# An antibody Fv against a putative quinol monooxygenase

An arginine on a helix stood out at the site, where it formed a salt bridge with the starting antibody Fv. It belonged to the target, a putative quinol monooxygenase from Ectobacillus. All structures and binding changes here came from a model's predictions for each variant, and none was measured.

Target: MIIIHATLTIDATKEALFLQEITPLLEASRAEEGNISYTLTKNAQKENEFIMVEVWKDLRAVSAHNTSTHFTAFSENARDFVIAPIELKMYEASTLK

Starting design: VH: QVQLKESGPGLVAPSQSLSITCTVSGFSLTSYHVNWVRQPPGKGLEWLGMIRADGSTIYNSALKSRLSISKDNSKSQVFLKMNSLHTDDTARYYCARLGVADGDYWGQGTTLTVSS VL: DIQMTQSPASLSASVGETVTITCRASGNLFSKTAWYQQKQGKSPQLLVYYDRILADGVPSRFSGSGSGTQYSLKINSLQPEDFGSYYCQHTYAGKSTFGGGTKLEIK

Backbone model:
Amino acid sequence: MIIIHATLTIDATKEALFLQEITPLLEASRAEEGNISYTLTKNAQKENEFIMVEVWKDLRAVSAHNTSTHFTAFSENARDFVIAPIELKMYEASTLK
Amino acid sequence: QVQLKESGPGLVAPSQSLSITCTVSGFSLTSYHVNWVRQPPGKGLEWLGMIRADGSTIYNSALKSRLSISKDNSKSQVFLKMNSLHTDDTARYYCARLGVADGDYWGQGTTLTVSS
Amino acid sequence: DIQMTQSPASLSASVGETVTITCRASGNLFSKTAWYQQKQGKSPQLLVYYDRILADGVPSRFSGSGSGTQYSLKINSLQPEDFGSYYCQHTYAGKSTFGGGTKLEIK
Repeated sequence: MIIIHATLTIDATKEALFLQEITPLLEASRAEEGNISYTLTKNAQKENEFIMVEVWKDLRAVSAHNTSTHFTAFSENARDFVIAPIELKMYEASTLK
Repeated sequence: QVQLKESGPGLVAPSQSLSITCTVSGFSLTSYHVNWVRQPPGKGLEWLGMIRADGSTIYNSALKSRLSISKDNSKSQVFLKMNSLHTDDTARYYCARLGVADGDYWGQGTTLTVSS
Repeated sequence: DIQMTQSPASLSASVGETVTITCRASGNLFSKTAWYQQKQGKSPQLLVYYDRILADGVPSRFSGSGSGTQYSLKINSLQPEDFGSYYCQHTYAGKSTFGGGTKLEIK
């Protein structure tokens, strides 16, 4: 099981547009066979910071996501909203509870 | 076993078209993407494009106007077509399953020479 | 498309030395870097993916590092079987780009 935290720092003036543009990504990603969960969160302690919390069955599922039409389409347009490089952390994990 | 094998014409005249077939085994084209990469003699690797499991394509922007990638899932074949060839297109052409988590699988490549 | 600048173009080193090969990408928003080894007359082989994860069967003397636009492949304690060519690969928005390559020769 693979857990991903992708931290996005969003242009404050474009948050509404960002939330609109990311909705298709959320929906398509949750429909992928290897996806366990795909959740956009907002950092309550930090303005304009969002964290995508992703859970995938394995690295093969992550690879399929990264090369998918929905992810690559969002990635191509992300320069319009994101103002810093995306911080990505990946973990191999198993569920305890 | 995952295998990919390229077959092509070997020698083609300038201004003509190239068609190379990649025959795959050990995996379904409906489950994996396939990439095309070329390597001119004594030079580096150049990515040409990819056909996704769903049939959608993405191309190297510099070559997009001359390139077409298609596949036949039932025959386990991927096709590379390139138009308006010139001598700079002389290279070894590979098809590859560039799987990061599943490992990489490359064909042995097929040599194309573009010459009069 | 993303441009990849790989250096050095060629490198000569002795067995047991540590070498570093670098790549710089022209864009960095969703950058993912891989490293390939190619022996003469053979197809490329994956060494590193997602910047720093070793492919199965790759010795631990290989390591990838970097972030943003700057990435490196380090080979500790160089062995005779490590000679050949090395390529970085960067993926952005579904498109891949290879670096120009580094020819590693063992003295």

Numbering is sequential along each chain, and residues marked VH or VL belong to the binder. At the start, VH Asp102 paired with that arginine, target Arg60, while VL Phe30 and VL Tyr50 covered hydrophobic patches. Each trial was compared with the baseline, the best design up to then.

Trial 1. Relative to the baseline, VH tyrosine 32 to leucine with VL phenylalanine 30 to leucine was predicted to bind worse. The tyrosine had hydrogen-bonded to target Arg60, and the phenylalanine had rested against target Phe71, Phe74, Ser75 and Ile86. The variant had no reliable pose, and losing either ring could have been responsible.

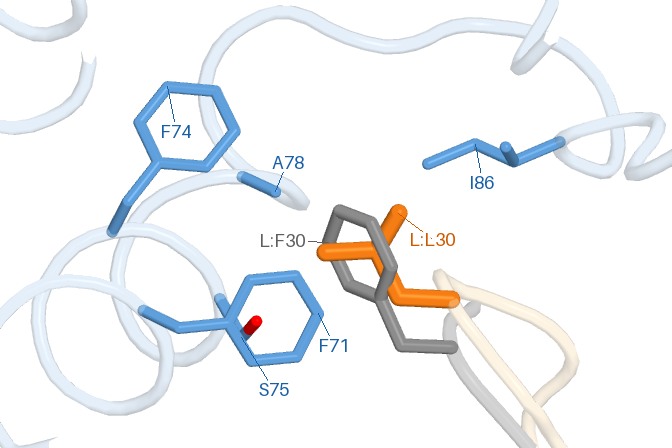
VL phenylalanine 30 to leucine near target Phe71, Phe74 and Ile86, with the old side chain gray, the new one orange and target residues blue. These views use one predicted model apiece and draw its polar contacts as dashes; the text follows the consensus of the predictions, so the two can differ.

Trial 2. Benchmarked against the baseline, the VL glycine 94 to histidine variant ranked lower for predicted binding. The glycine had only grazed target Thr72, and the new complex was uncertain. The loop may have lacked room for a ring or needed glycine's flexibility.

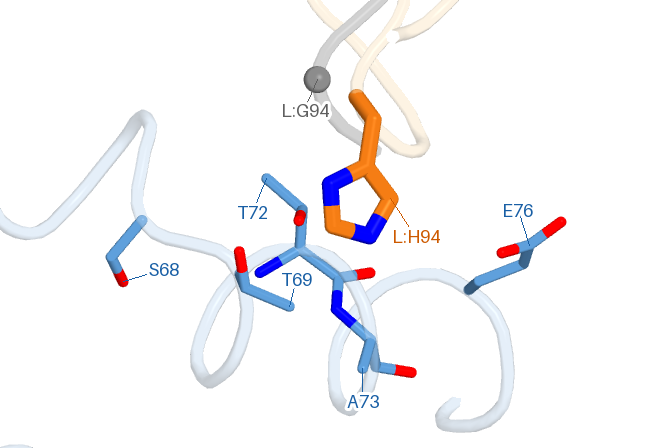
VL glycine 94 to histidine, overlaid on the earlier pose, near target Thr69, Thr72 and Glu76.

Trial 3. Changing VH glycine 103 to arginine weakened predicted affinity. The glycine had made no steady target contact and the variant could not be placed confidently, so contacts did not explain the loss.

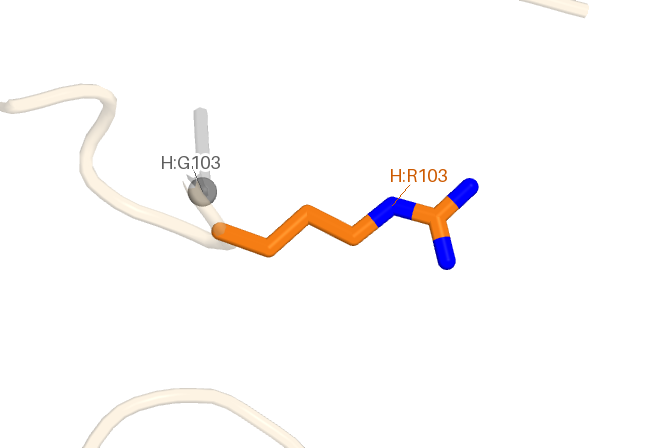
VH glycine 103 to arginine, overlaid on the earlier pose, with no target residue close enough to draw.

Trial 4. The binder with VL tyrosine 50 to isoleucine was expected to bind less avidly than the baseline. The tyrosine had covered target Leu59, Val62 and Met90 and hydrogen-bonded to Asn66. No dependable pose emerged, but isoleucine, shorter and without a hydroxyl, presumably could not do both jobs.

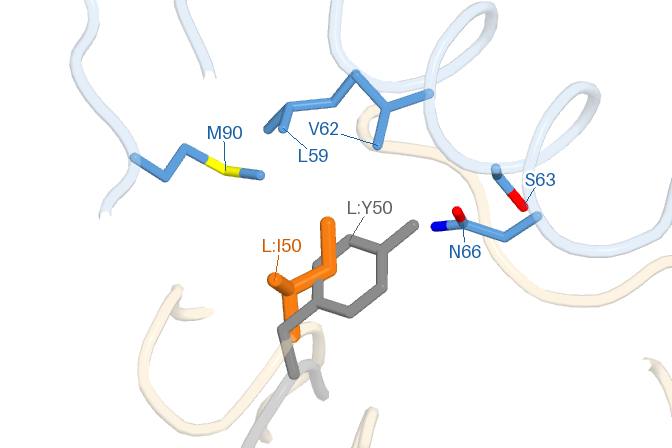
VL tyrosine 50 to isoleucine near target Leu59, Val62, Asn66 and Met90.

Trial 5. In the predictions, VL alanine 93 to glycine appeared to compromise binding. The alanine had touched target Ser75 and Glu76, while the glycine's position was unresolved. Removing the methyl group may have cost packing and loosened the loop.

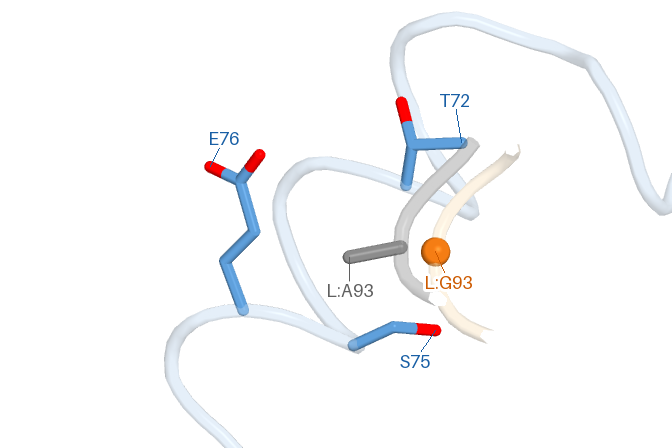
VL alanine 93 to glycine near target Thr72, Ser75 and Glu76.

Trial 6. Relative to the baseline, VH arginine 52 to asparagine with VL glycine 94 to isoleucine was predicted to bind worse. The arginine had lain against target Thr69, hydrogen-bonding to Thr72 and the Thr67 backbone. Asparagine was perhaps too short for this, but the pose was uncertain and the isoleucine could also have been at fault.

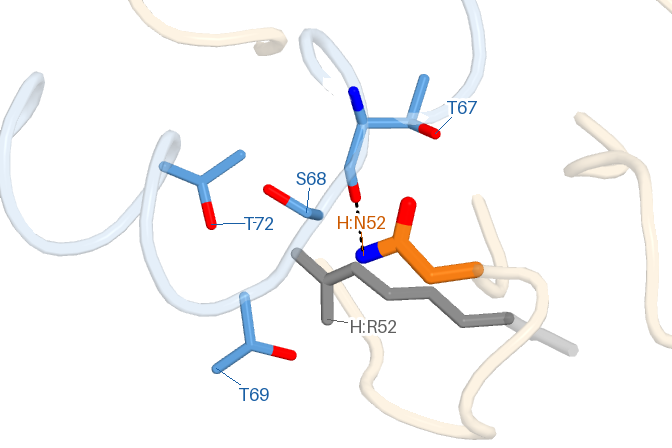
VH arginine 52 to asparagine near target Thr67, Thr69 and Thr72.

Trial 7. Against the baseline, the VH aspartate 54 to tryptophan variant ranked lower for computed binding. The aspartate had just brushed target Thr69. The tryptophan could not be placed reliably, and its bulk may have suited this polar edge poorly.

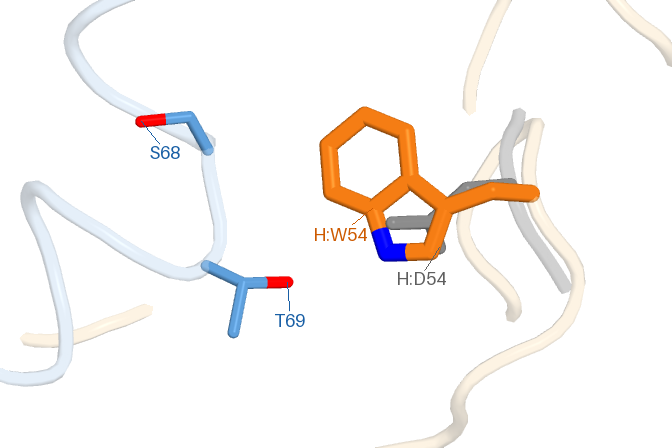
VH aspartate 54 to tryptophan, overlaid on the earlier pose, near target Ser68 and Thr69.

Trial 8. Changing VL tyrosine 50 to methionine weakened modelled affinity. As with isoleucine, no clear binding arrangement emerged. Hydrophobicity alone seemed a poor replacement for a ring against target Leu59, Val62 and Met90 and a hydrogen bond to Asn66.

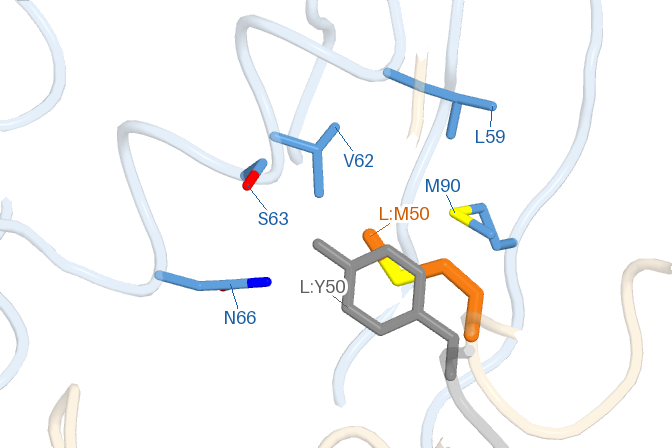
VL tyrosine 50 to methionine near target Leu59, Val62, Asn66 and Met90.

Trial 9. The binder with VH tyrosine 32 to serine was expected to bind less avidly than the baseline. Its pose was uncertain. Serine kept a hydroxyl but probably lacked the reach and surface with which tyrosine had engaged target Arg60.

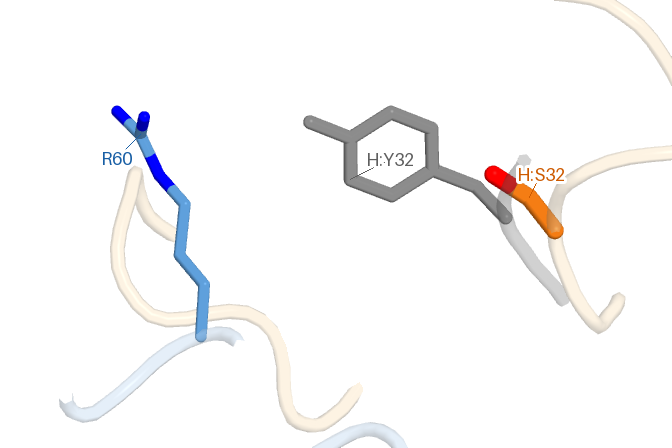
VH tyrosine 32 to serine near target Arg60.

Trial 10. In the predictions, VH aspartate 54 to asparagine with VL lysine 32 to phenylalanine appeared to boost binding greatly. The asparagine turned a glancing contact with target Thr69 into a hydrogen bond. Where the lysine had scarcely met target Asn66, the phenylalanine lay against Leu88 and Met90, nonpolar strand residues suited to a ring. VL Tyr50 gained a hydrogen bond to the target Ser63 backbone, while VH Tyr32 lost its bond to target Arg60 and VL Leu29 left target Ala78. Neither substitution was tested alone, and both entered the baseline.

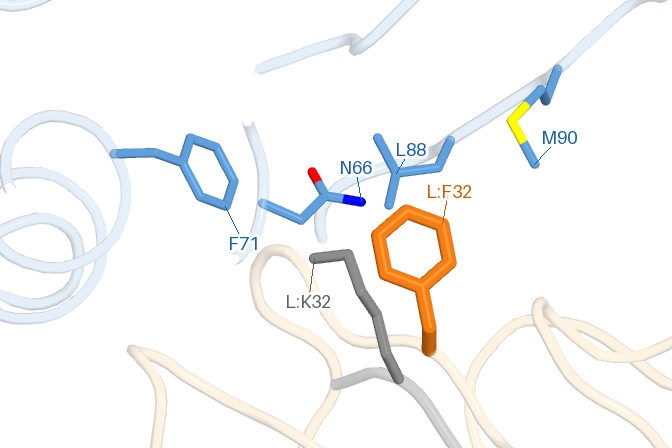
VL lysine 32 to phenylalanine near target Asn66, Phe71, Leu88 and Met90.

Trial 11. Relative to the new baseline, VH aspartate 102 to serine with VL tyrosine 50 to serine was predicted to bind far worse. The aspartate had made the salt bridge to target Arg60. The tyrosine had covered target Leu59 and Met90 and hydrogen-bonded to Ser63 and Asn66. The variant had no trustworthy pose, plausibly for lack of the charge, the ring or both.

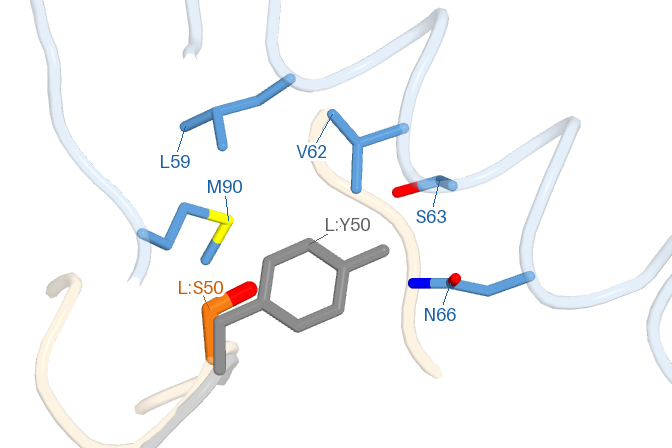
VL tyrosine 50 to serine, overlaid on the earlier pose, near target Leu59, Ser63, Asn66 and Met90.

Trial 12. Benchmarked against the baseline, the VH isoleucine 58 to phenylalanine variant ranked far lower for predicted binding. The isoleucine had only skimmed target Thr72 and the new pose was uncertain, so contacts did not account for so large a drop.

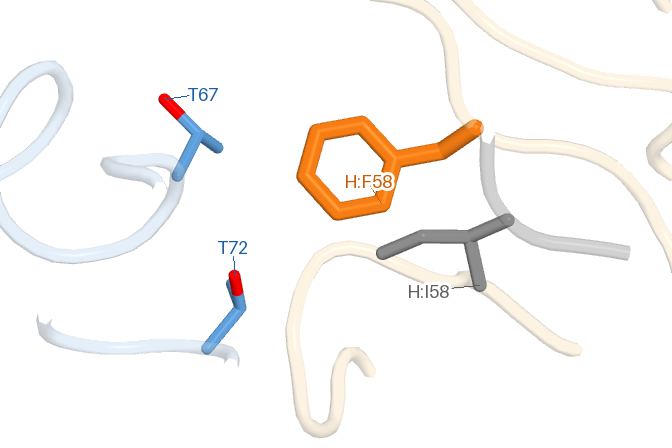
VH isoleucine 58 to phenylalanine near target Thr67 and Thr72.

Trial 13. Changing VL phenylalanine 30 to tyrosine and VL alanine 93 to proline improved predicted affinity. The phenylalanine had contacted target Leu8, Phe71, Phe74, Ser75, Ala78 and Ile86. The tyrosine instead sat against target Ala6, Glu54, Asn66, Phe71 and Leu88 and hydrogen-bonded to Glu54, giving a polar partner to a carboxylate among hydrophobic strand residues. The proline met target Phe71, Thr72 and Ser75, where alanine had met Ser75 and Glu76. VL Gly94 gained a backbone-to-backbone hydrogen bond with target Asn66, although VL Ile53 left target Leu59 and VL Tyr92 lost its bond to the target Ser75 backbone. Either substitution could have driven the gain, and both were kept.

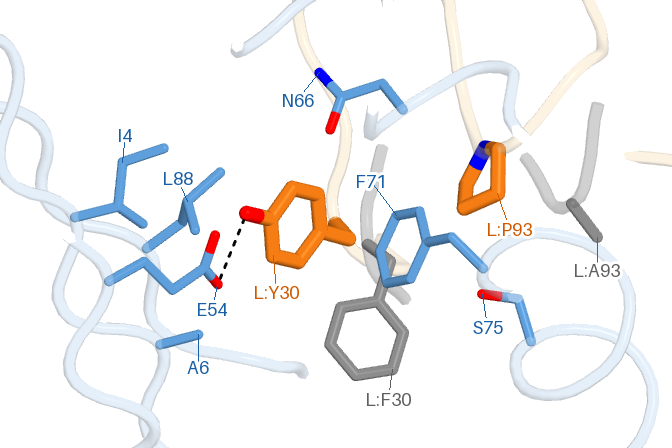
VL phenylalanine 30 to tyrosine and VL alanine 93 to proline near target Ala6, Glu54, Phe71, Ser75 and Leu88.

Trial 14. The binder with VL tyrosine 30 to phenylalanine and VL glycine 94 to alanine was expected to bind less avidly than the baseline. The ring moved back toward target Phe74 and Ile86 without the Glu54 bond, and the alanine lost the backbone bond to target Asn66. VL Ile53 regained target Leu59, while VL Tyr50 lost target Val62. The missing hydrogen bonds were a likely cause, though their effects could not be separated.

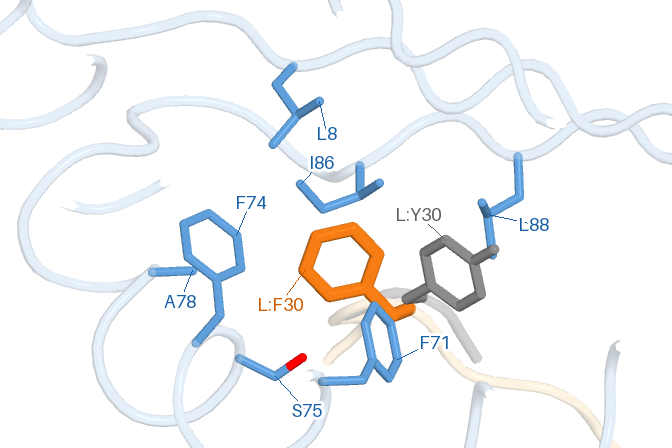
VL tyrosine 30 to phenylalanine near target Leu8, Phe71, Phe74 and Ile86.

Trial 15. In the predictions, VL leucine 29 to phenylalanine appeared to boost binding. Leucine had rested on target Ile86, and phenylalanine also reached Ser75 and Ala78. The broader side chain probably filled the space between the target's loop and helix better. It joined the baseline.

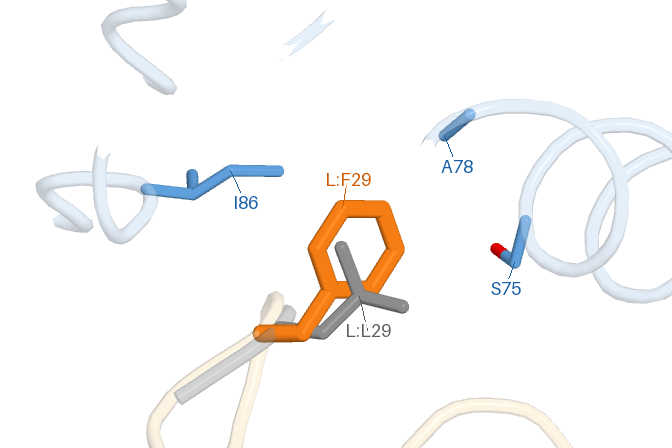
VL leucine 29 to phenylalanine near target Ser75, Ala78 and Ile86.

Trial 16. Relative to the baseline, VL lysine 95 to tyrosine was predicted to bind worse. The lysine had made no steady target contact, whereas the tyrosine hydrogen-bonded to target Glu76, so contacts did not explain the result. Losing a positive charge near that glutamate may have mattered.

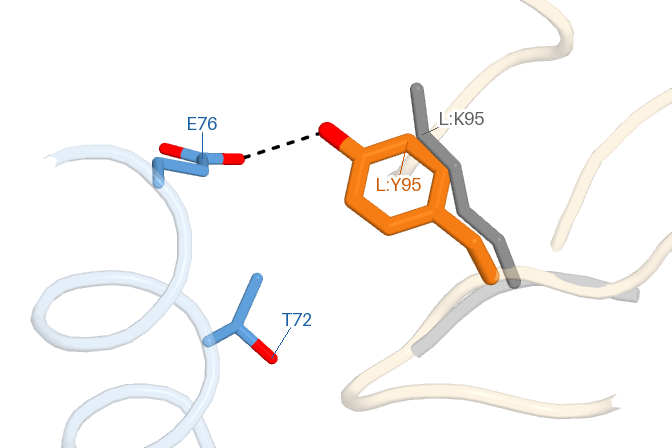
VL lysine 95 to tyrosine near target Thr72 and Glu76.

The best design came from trial 15 and carried VH Asn54 with VL Phe29, Tyr30, Phe32 and Pro93. It was predicted to bind far better than the start, with moderate confidence in its interface.

Final design: VH: QVQLKESGPGLVAPSQSLSITCTVSGFSLTSYHVNWVRQPPGKGLEWLGMIRANGSTIYNSALKSRLSISKDNSKSQVFLKMNSLHTDDTARYYCARLGVADGDYWGQGTTLTVSS VL: DIQMTQSPASLSASVGETVTITCRASGNFYSFTAWYQQKQGKSPQLLVYYDRILADGVPSRFSGSGSGTQYSLKINSLQPEDFGSYYCQHTYPGKSTFGGGTKLEIK

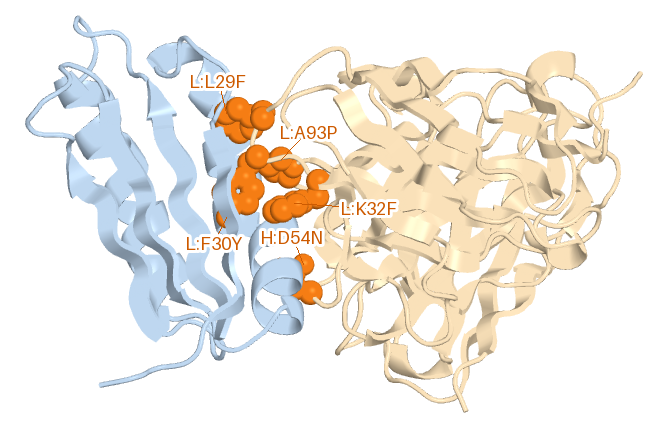
The final complex, with the target pale blue, the binder pale orange and side chains that differ from the start as orange spheres.

The predictions favored VL aromatics across the target's hydrophobic surface: Phe29 against target Ala78 and Ile86, Phe32 against target Leu88 and Met90, and tyrosines where a polar partner lay within reach. VL Tyr30 bonded to target Glu54, and VL Tyr50 bonded to target Ser63 while covering Leu59, Val62 and Met90. VL Pro93 and Gly94 sat close against the target's helices. VH supplied mainly polar contacts, with an acidic Asp102 for target Arg60 and with His33, Arg52 and Asn54 around target Thr67 to Thr72. Support for VH Asn54 and VL Tyr30, Phe32 and Pro93 came only from paired substitutions.

The predictions disfavored removing the ring at VL 50 or VH 32, trimming VL 93 to glycine, replacing VL Gly94, and exchanging VL Lys95 for tyrosine. They also disfavored bulkier side chains at VH 54, 58 and 103, even though the original residues there had made little or no contact with the target.